# A nanobody against a GNAT family toxin

The target is the toxin component of a GNAT family toxin-antitoxin system from Actinomycetes, and the sequence used may cover just one domain. The binding site combines an exposed strand, the face of a neighbouring helix and nearby loops. All structures and binding effects described here are computed, and none has been measured.

Target sequence: MADGSLLVWVCRDPESAGGIVGTVSLALARKPNGRHRADLIKLAVHRAARGRGLARALPATAEAAARASGVTLLMLDTATGSQAERVYLADGWTRYGIVPDYAADPGGSLEDCSFFYKQLTDASG

Starting nanobody: DVQLVESGGGLVQPGGSLRLSCAASESSFLGGNMAWYRQGPGEQRELVAVILGGGFQAYADSVKGRFTISRDNAKNMVYLLMSNLRPEDTAVYYCNRGHYPPWGQGTQVTVSS

Predicted starting complex, target first:
């Protein structure tokens, strides 16, 4: 989105002719009482680049950008039982709920999603 | 205590180029992700480029194709090559790790005709 409420980062692999291998975005809340929070969305890692640490590094990039924007609370959701869920639990995210049949996969099958938050309380710089 | 020193800023015309440098006083400081931020007068800091483990580079859409981040671990240095500079790129540029202290003094980039 071009109105400043969506911040987008594109990840490139210089060893693959600079091809795009991942993305991550932050959706900033527009309501006055929600300006301190953002949703981490559109996290994607190209299949050829998996296993090279991007699943941790791209959320960390979004977290750093969120701190720079004055965000103190991040939110995300991911498929329940996924490897991504395990990464978030290990990286200081708190699961606060599981919603059954929350999202459809590309084939149309419904899946449960786990919902997480992370407080950014020590970014005073 | 880790010290960060940014350099390479200056006054440049629109369309020009600059190469920023960032030195850290401790070599282990550069073992993780390193980033460049910028801050214009009265604005919040904007993360513009990150160099990640494994050599991957992430860029904000706002600098699309005009900036290149690189790292020399042997020299404990991080660089930002800025090309096709525009007036909106005018800012103090900082290097940092995850938007945490310590912060350097930054280096001023001014793009003006």
């Amino acid at each position: 989105m071009a109105d400043g409420s969506l911040l987008v980062w594109v990840c490139r692999d210089p060893e693959s002719a600079g091809g795009i291998v991942g993305t991550v975005s932050l959706a900033l809340a527009r309501k006055p009482n929600g300006r301190h929070r953002a949703d981490l969305i559109k996290l994607a890692v190209h299949r050829a680049a998996r296993g090279r640490g991007l699943a941790r590094a791209l959320p960390a990039t979004a977290e750093a950008a969120a701190r720079a924007s004055g965000v103190t609370l991040l939110m995300l959701d991911t498929a329940t039982g996924s490897q991504a869920e395990r990464v978030y639990l290990a990286d200081g995210w708190t699961r606060y709920g599981i919603v059954p049949d929350y999202a459809a996969d590309p084939g149309g099958s419904l899946e449960d999603c786990s919902f997480f938050y992370k407080q950014l309380t020590d970014a005073s710089g | 205590d880790v010290q960060l020193v940014e350099s390479g800023g200056g006054l440049v015309q629109p369309g020009g180029s600059l190469r920023l440098s960032c030195a850290a006083s401790e070599s282990s400081f550069l073992g993780g992700n390193m980033a460049w931020y910028r801050q214009g007068p009265g604005e919040q800091r904007e993360l513009v480029a990150v160099i990640l483990g494994g050599g991957f580079q992430a860029y904000a859409d706002s600098v699309k194709g005009r900036f290149t981040i690189s790292r020399d671990n042997a020299k404990n240095m991080v660089y930002l090559l800025m090309s096709n500079l525009r007036p909106e790129d005018t800012a103090v540029y900082y290097c940092n790790r995850g938007h945490y202290p310590p912060w350097g003094q930054g280096t001023q980039v001014t793009v003006s005709s």

Residues are numbered sequentially along each chain, without an antibody numbering scheme. In the starting model, nanobody residues Q57, Y59, D61 and L47 form backbone hydrogen bonds along the target stretch from V8 to R12. Nanobody F56 lies among target C11, D13, V21, R52 and L54, while CDR3 meets the helix at target R67 and A68.

Every substitution is in the nanobody. Each design is built on and compared with the reference, the best design up to that point.

## The strand and the CDR3 loop

The first design, Y59S, scores far below the starting nanobody. Serine keeps this CDR2 position's backbone hydrogen bond with target V10, and nanobody V50 gains contact with target T61. These contacts do not explain the drop, though the aromatic ring may support the strand pairing in a way that a small side chain cannot.

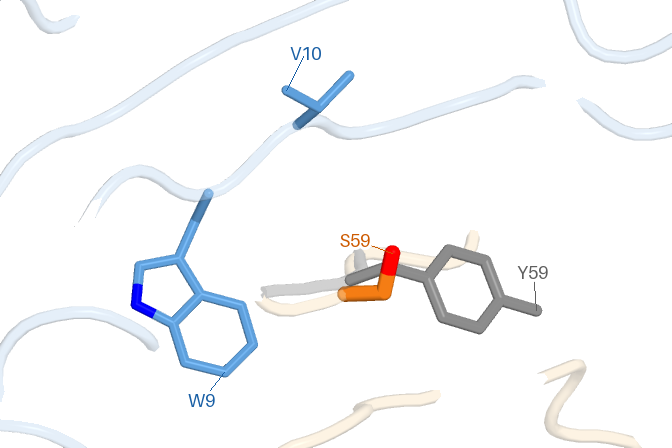
Y59S beside target W9 and V10, with the old side chain in gray, the new one in orange and target residues in blue. These views use one predicted model apiece and draw its polar contacts as dashes; the text follows the consensus of the predictions, so the two can differ.

Y100D/P101S, in CDR3, scores above the reference and replaces it. The tyrosine had packed against target R67 and hydrogen-bonded to it, while the proline only grazed target G125. Neither new residue holds a steady contact. Elsewhere, nanobody W103 gains contact with target A68 as H99 loses it, and nanobody A60 leaves target W9. Removing proline may let the loop settle differently, but neither substitution can be credited alone.

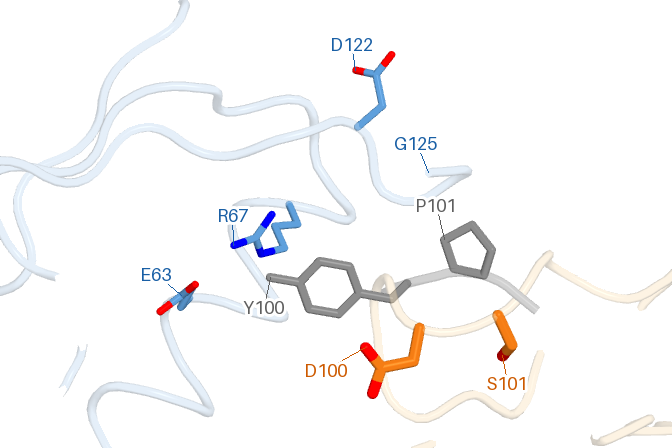
Y100D/P101S with target E63, R67, D122 and G125.

V50D/A58N falls far below the new reference, and no reliable binding pose emerges. In the reference, these CDR2 residues are small and nonpolar, with V50 brushing target T61 and A58 resting on target C11. Burying a charge and an amide here is probably costly, though their separate effects are unknown.

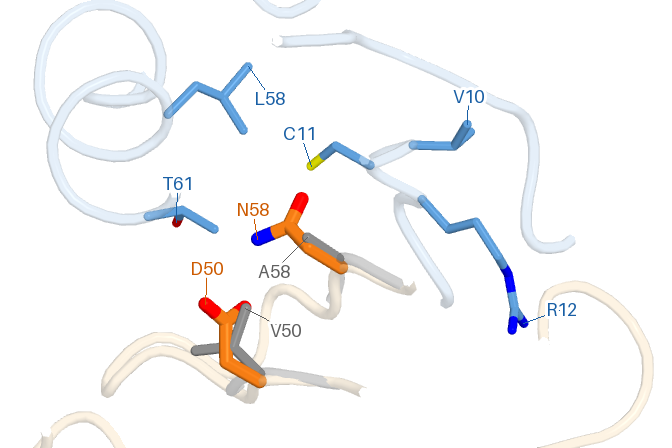
V50D/A58N overlaid on the reference pose, with target V10, C11, R12, L58 and T61.

## CDR2 along the strand edge

With Q57I, the design scores far below the reference. Isoleucine preserves the backbone hydrogen bond with target R12 and adds packing on target P14, while nanobody W103 loses target A68. The contacts offer no clear cause, but a branched hydrocarbon may be a poor neighbour for the charged arginine.

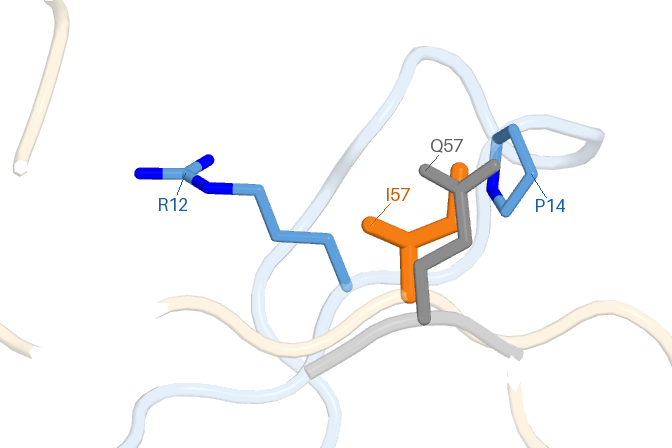
Q57I with target R12 and P14.

Y59A also scores far below the reference, this time without a dependable pose. In this reference, the tyrosine packs against target R12 as well as pairing with the backbone of target V10. Alanine and serine can both supply a backbone bond, so their shared result suggests that the large side chain matters.

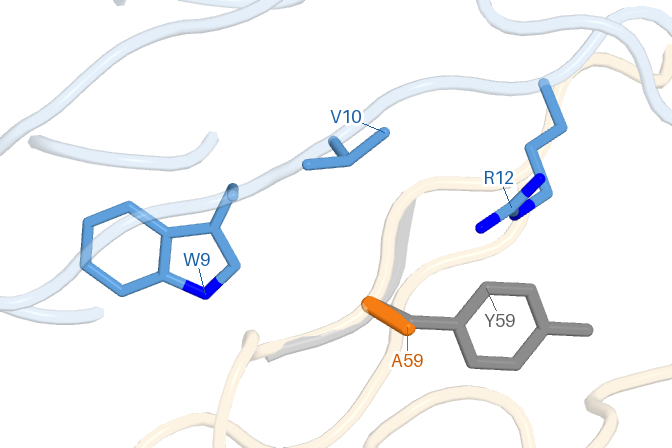
Y59A with target W9, V10 and R12.

Q57E scores above the reference and is carried forward. Glutamate keeps the backbone bond with target R12 and adds packing on target P14. Isoleucine made the same contacts, so the likelier advantage is a negative charge beside the arginine. Models of later designs that retain E57 support this by showing a salt bridge to target R12.

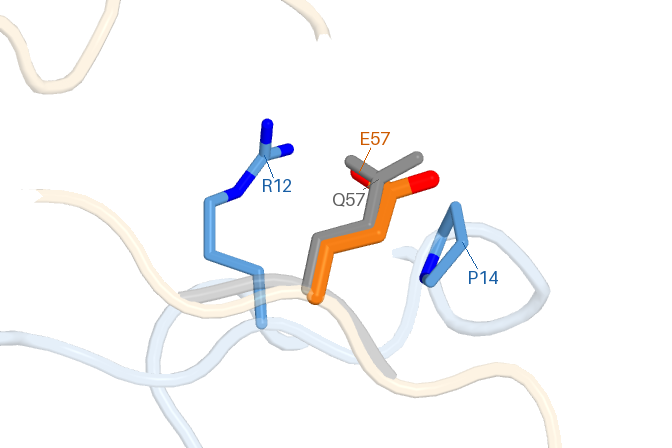
Q57E with target R12 and P14.

## The helix face and its groove

The triple substitution A58I/G98L/H99N scores above the reference and takes its place. Where A58 only skimmed target V10 and C11, isoleucine packs against target W9, C11, L58 and T61, bridging strand and helix. In CDR3, G98 had no steady contact, whereas leucine covers target A60, T61 and A64.

H99 had simply leaned on target R67. Asparagine hydrogen-bonds to that residue and to the backbone of target A60 and A64, and it also packs on A64. Nanobody Q44 gains a backbone-directed hydrogen bond to target S69, while F56 loses target A49 and W103 loses target A68. Better filling of a nonpolar surface and added polar anchoring are both plausible causes, and this design cannot separate them.

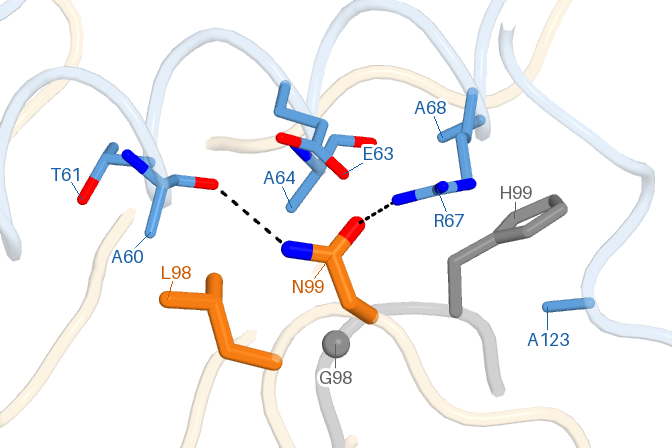
G98L and H99N with target A60, T61, E63, A64, R67 and A68.

## The CDR2 tip and its pocket

G55N scores level with the reference and is not kept. Glycine just brushes target P14, and asparagine makes only glancing contact with target P14 and E15. The position appears to sit at the rim, where an added amide has little to do.

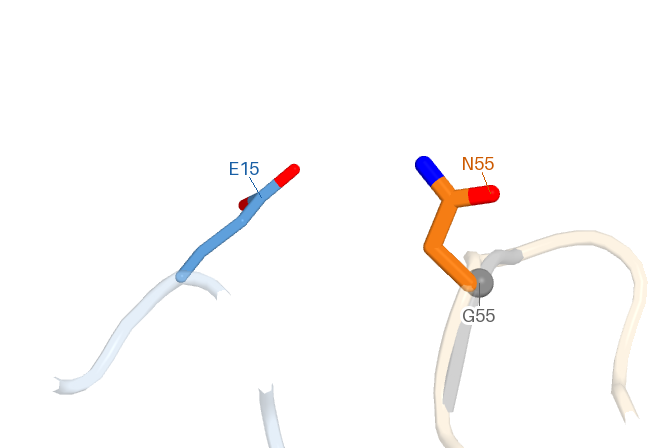
G55N with target E15.

F56L/I58R lands far below the reference, with no convincing pose. Phenylalanine had filled the pocket formed by target C11, D13, V21, R52 and L54, and isoleucine had occupied the adjacent groove. Leucine offers less surface than the ring, and arginine brings a charge into largely nonpolar surroundings. Either could be responsible.

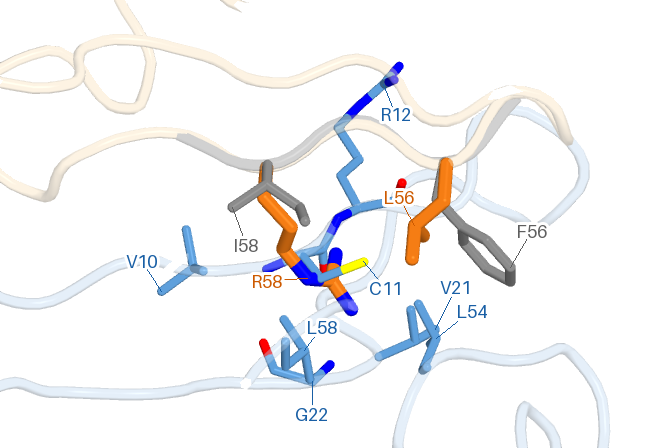
F56L/I58R overlaid on the reference pose, with target V10, C11, R12, V21, L54 and L58.

F56K on its own scores far below the reference and likewise yields no settled pose. This isolates position 56. A flexible, charged lysine is probably a poor replacement for a flat ring against target C11, V21 and L54, even with the acidic target D13 nearby.

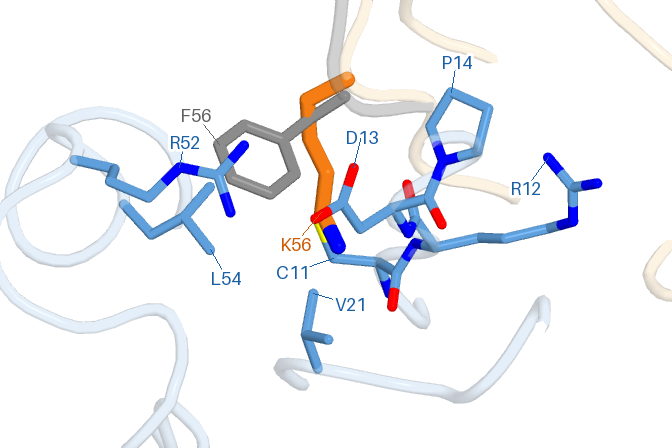
F56K overlaid on the reference pose, with target C11, D13, V21, R52 and L54.

For F56K/E57Y/I58T, the score is again far below the reference, although there is a pose to inspect. Lysine enters the pocket and forms a salt bridge with target D13, but it lies close to the like charge of target R52. Tyrosine keeps the backbone bond and packs on target R12 and P14, giving up the glutamate's salt bridge. Threonine touches target W9 and hydrogen-bonds to the backbone of target V10, but loses target C11, L58 and T61.

Nanobody A60 regains target W9, yet the backbone bonds from nanobody L47, Y59 and D61 all disappear. The new local contacts thus come with the loss of most of the strand pairing, which cannot be assigned to any one substitution.

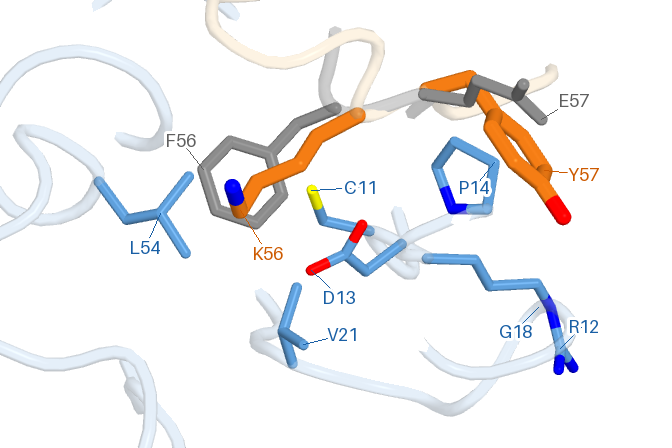
F56K and E57Y with target C11, R12, D13, P14, V21 and L54.

## Between strand and helix

Reverting one position with I58A gives a design that scores below the reference. Alanine still reaches target C11 but loses target W9, L58 and T61. This single change shows that isoleucine contributes in the current design, most likely by filling the groove.

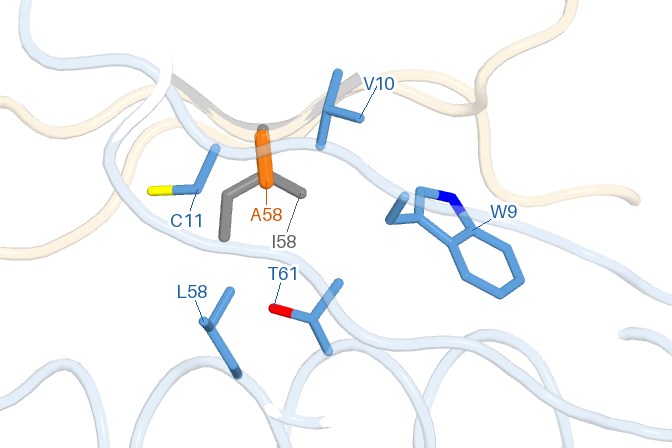
I58A with target W9, V10, C11, L58 and T61.

E57D/I58A/S101T also scores below the reference. Alanine gives up the same groove contacts. Aspartate keeps the charge but is one carbon shorter, and it only skims target V10, C11 and R12, losing the backbone bond, the salt bridge and the packing on target P14. Position 101 still has no steady partner. Nanobody L52 picks up target C11 and L54, while Q44 loses its bond to target S69. Since I58A alone lowers the score, any further cost from aspartate is uncertain.

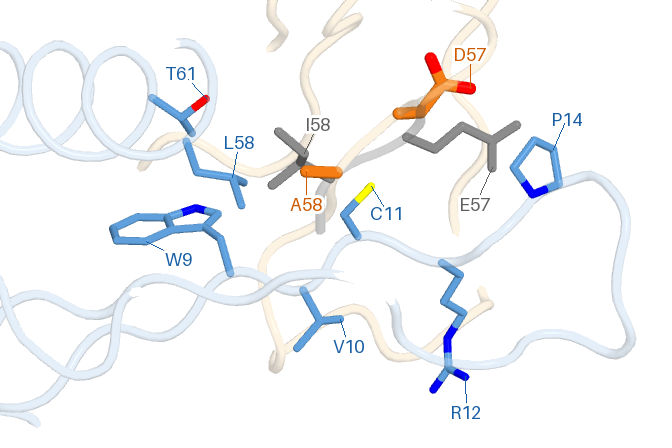
E57D and I58A with target W9, C11, R12, P14, L58 and T61.

## The CDR3 rim and the CDR2 core

D100Y/S101T scores about the same as the reference, which stays in place. The old residues have no steady contacts, and the new ones merely graze the target's tail at S124 and G125, respectively. The restored tyrosine does not recover its original bond to target R67, which nanobody N99 engages in the reference.

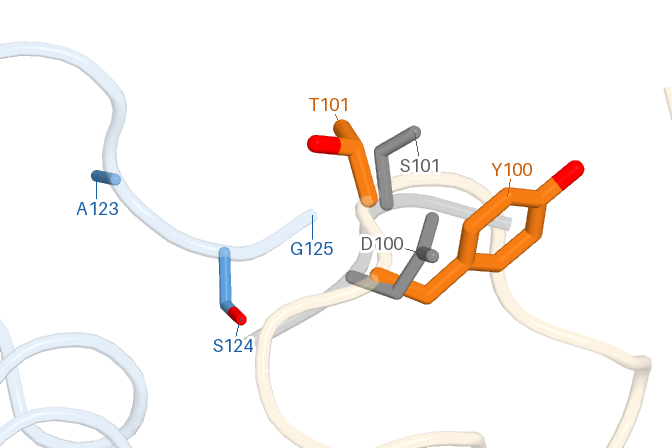
D100Y/S101T with target A123, S124 and G125.

V50S/F56R scores far below the reference, and the model finds no trustworthy pose. Serine replaces a valine that lightly touches target T61, while arginine replaces the ring in the pocket beside target R52. Charge repulsion and lost nonpolar packing would fit the lysine results, but V50S may contribute too.

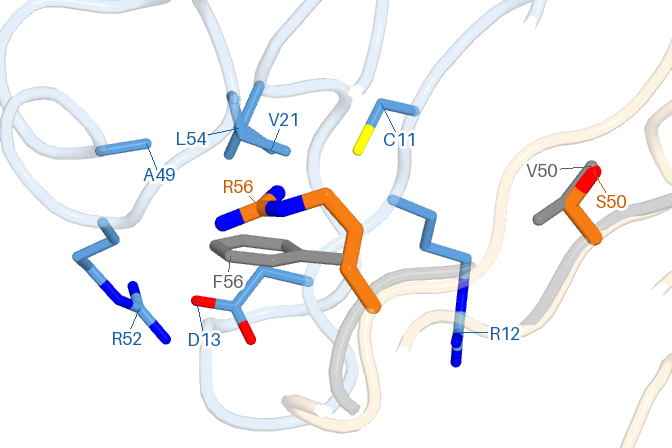
V50S/F56R overlaid on the reference pose, with target C11, D13, V21, R52 and L54.

I58K/S101N comes in far below the reference, also without a stable pose. Serine at 101 had no steady contact to lose, whereas isoleucine at 58 packed against target W9, C11, L58 and T61. A charge in that groove is the likelier cause, although it is not tested alone.

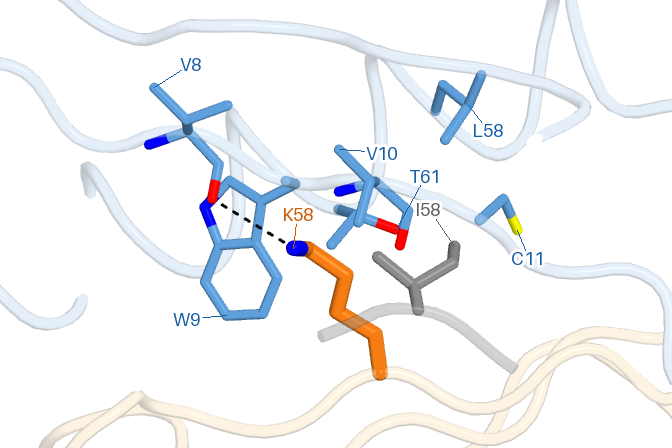
I58K with target V8, W9, V10, C11, L58 and T61.

S101D leaves the score essentially unchanged and is not adopted. Serine had no steady partner, and aspartate only brushes target D122, A123 and S124. The position seems to lie outside the working interface.

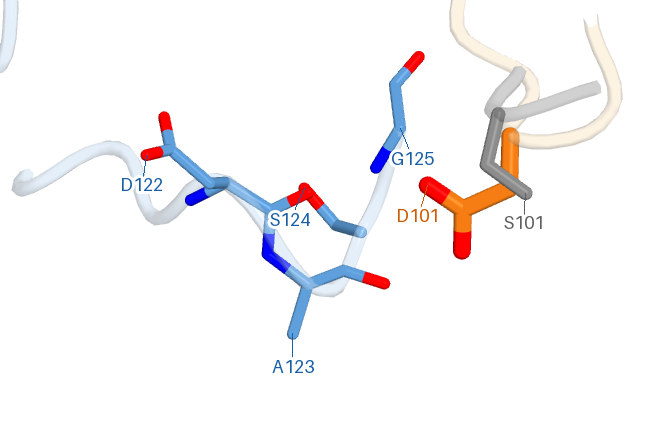
S101D with target D122, A123, S124 and G125.

## What this target wants from a binder

The best design carries Q57E/A58I/G98L/H99N/Y100D/P101S. It scores far above the starting nanobody, and its interface is predicted with confidence.

Final nanobody: DVQLVESGGGLVQPGGSLRLSCAASESSFLGGNMAWYRQGPGEQRELVAVILGGGFEIYADSVKGRFTISRDNAKNMVYLLMSNLRPEDTAVYYCNRLNDSPWGQGTQVTVSS

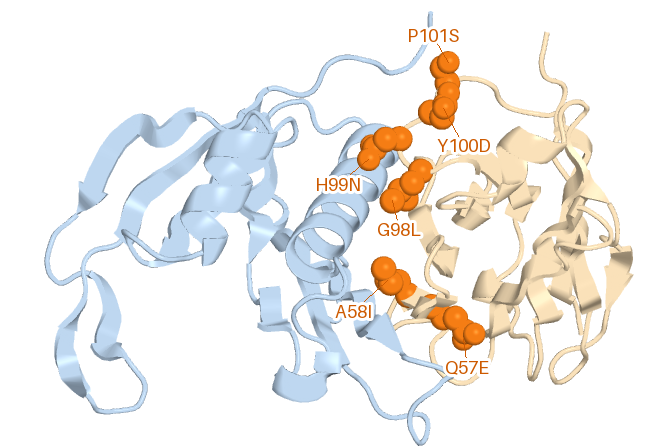
The whole final complex, with the target in pale blue, the nanobody in pale orange and side chains that differ from the start as orange spheres.

The predictions favor a binder that pairs with the target strand from V8 to R12, here through nanobody L47, E57, Y59 and D61, and that places the right side chains around this pairing. Nanobody position 56 suits phenylalanine in the pocket by target V21 and L54. Position 57 suits glutamate beside target R12, and position 58 suits a bulky nonpolar residue such as isoleucine between strand and helix. Position 59 is best left as tyrosine.

On the helix, the favored design lays nanobody L98 over target A60, T61 and A64, with N99 supplying hydrogen bonds, though these two are never tested separately. Framework residues Y37, Q44 and R45 cover target A68 and S69. Nanobody positions 55, 100 and 101 look more tolerant and make little contact.

The predictions argue against positive charge at nanobody position 56, isoleucine at 57 and small side chains at 59. Designs with polar or charged residues at 50 or 58 also fare badly, although always in combination with other substitutions.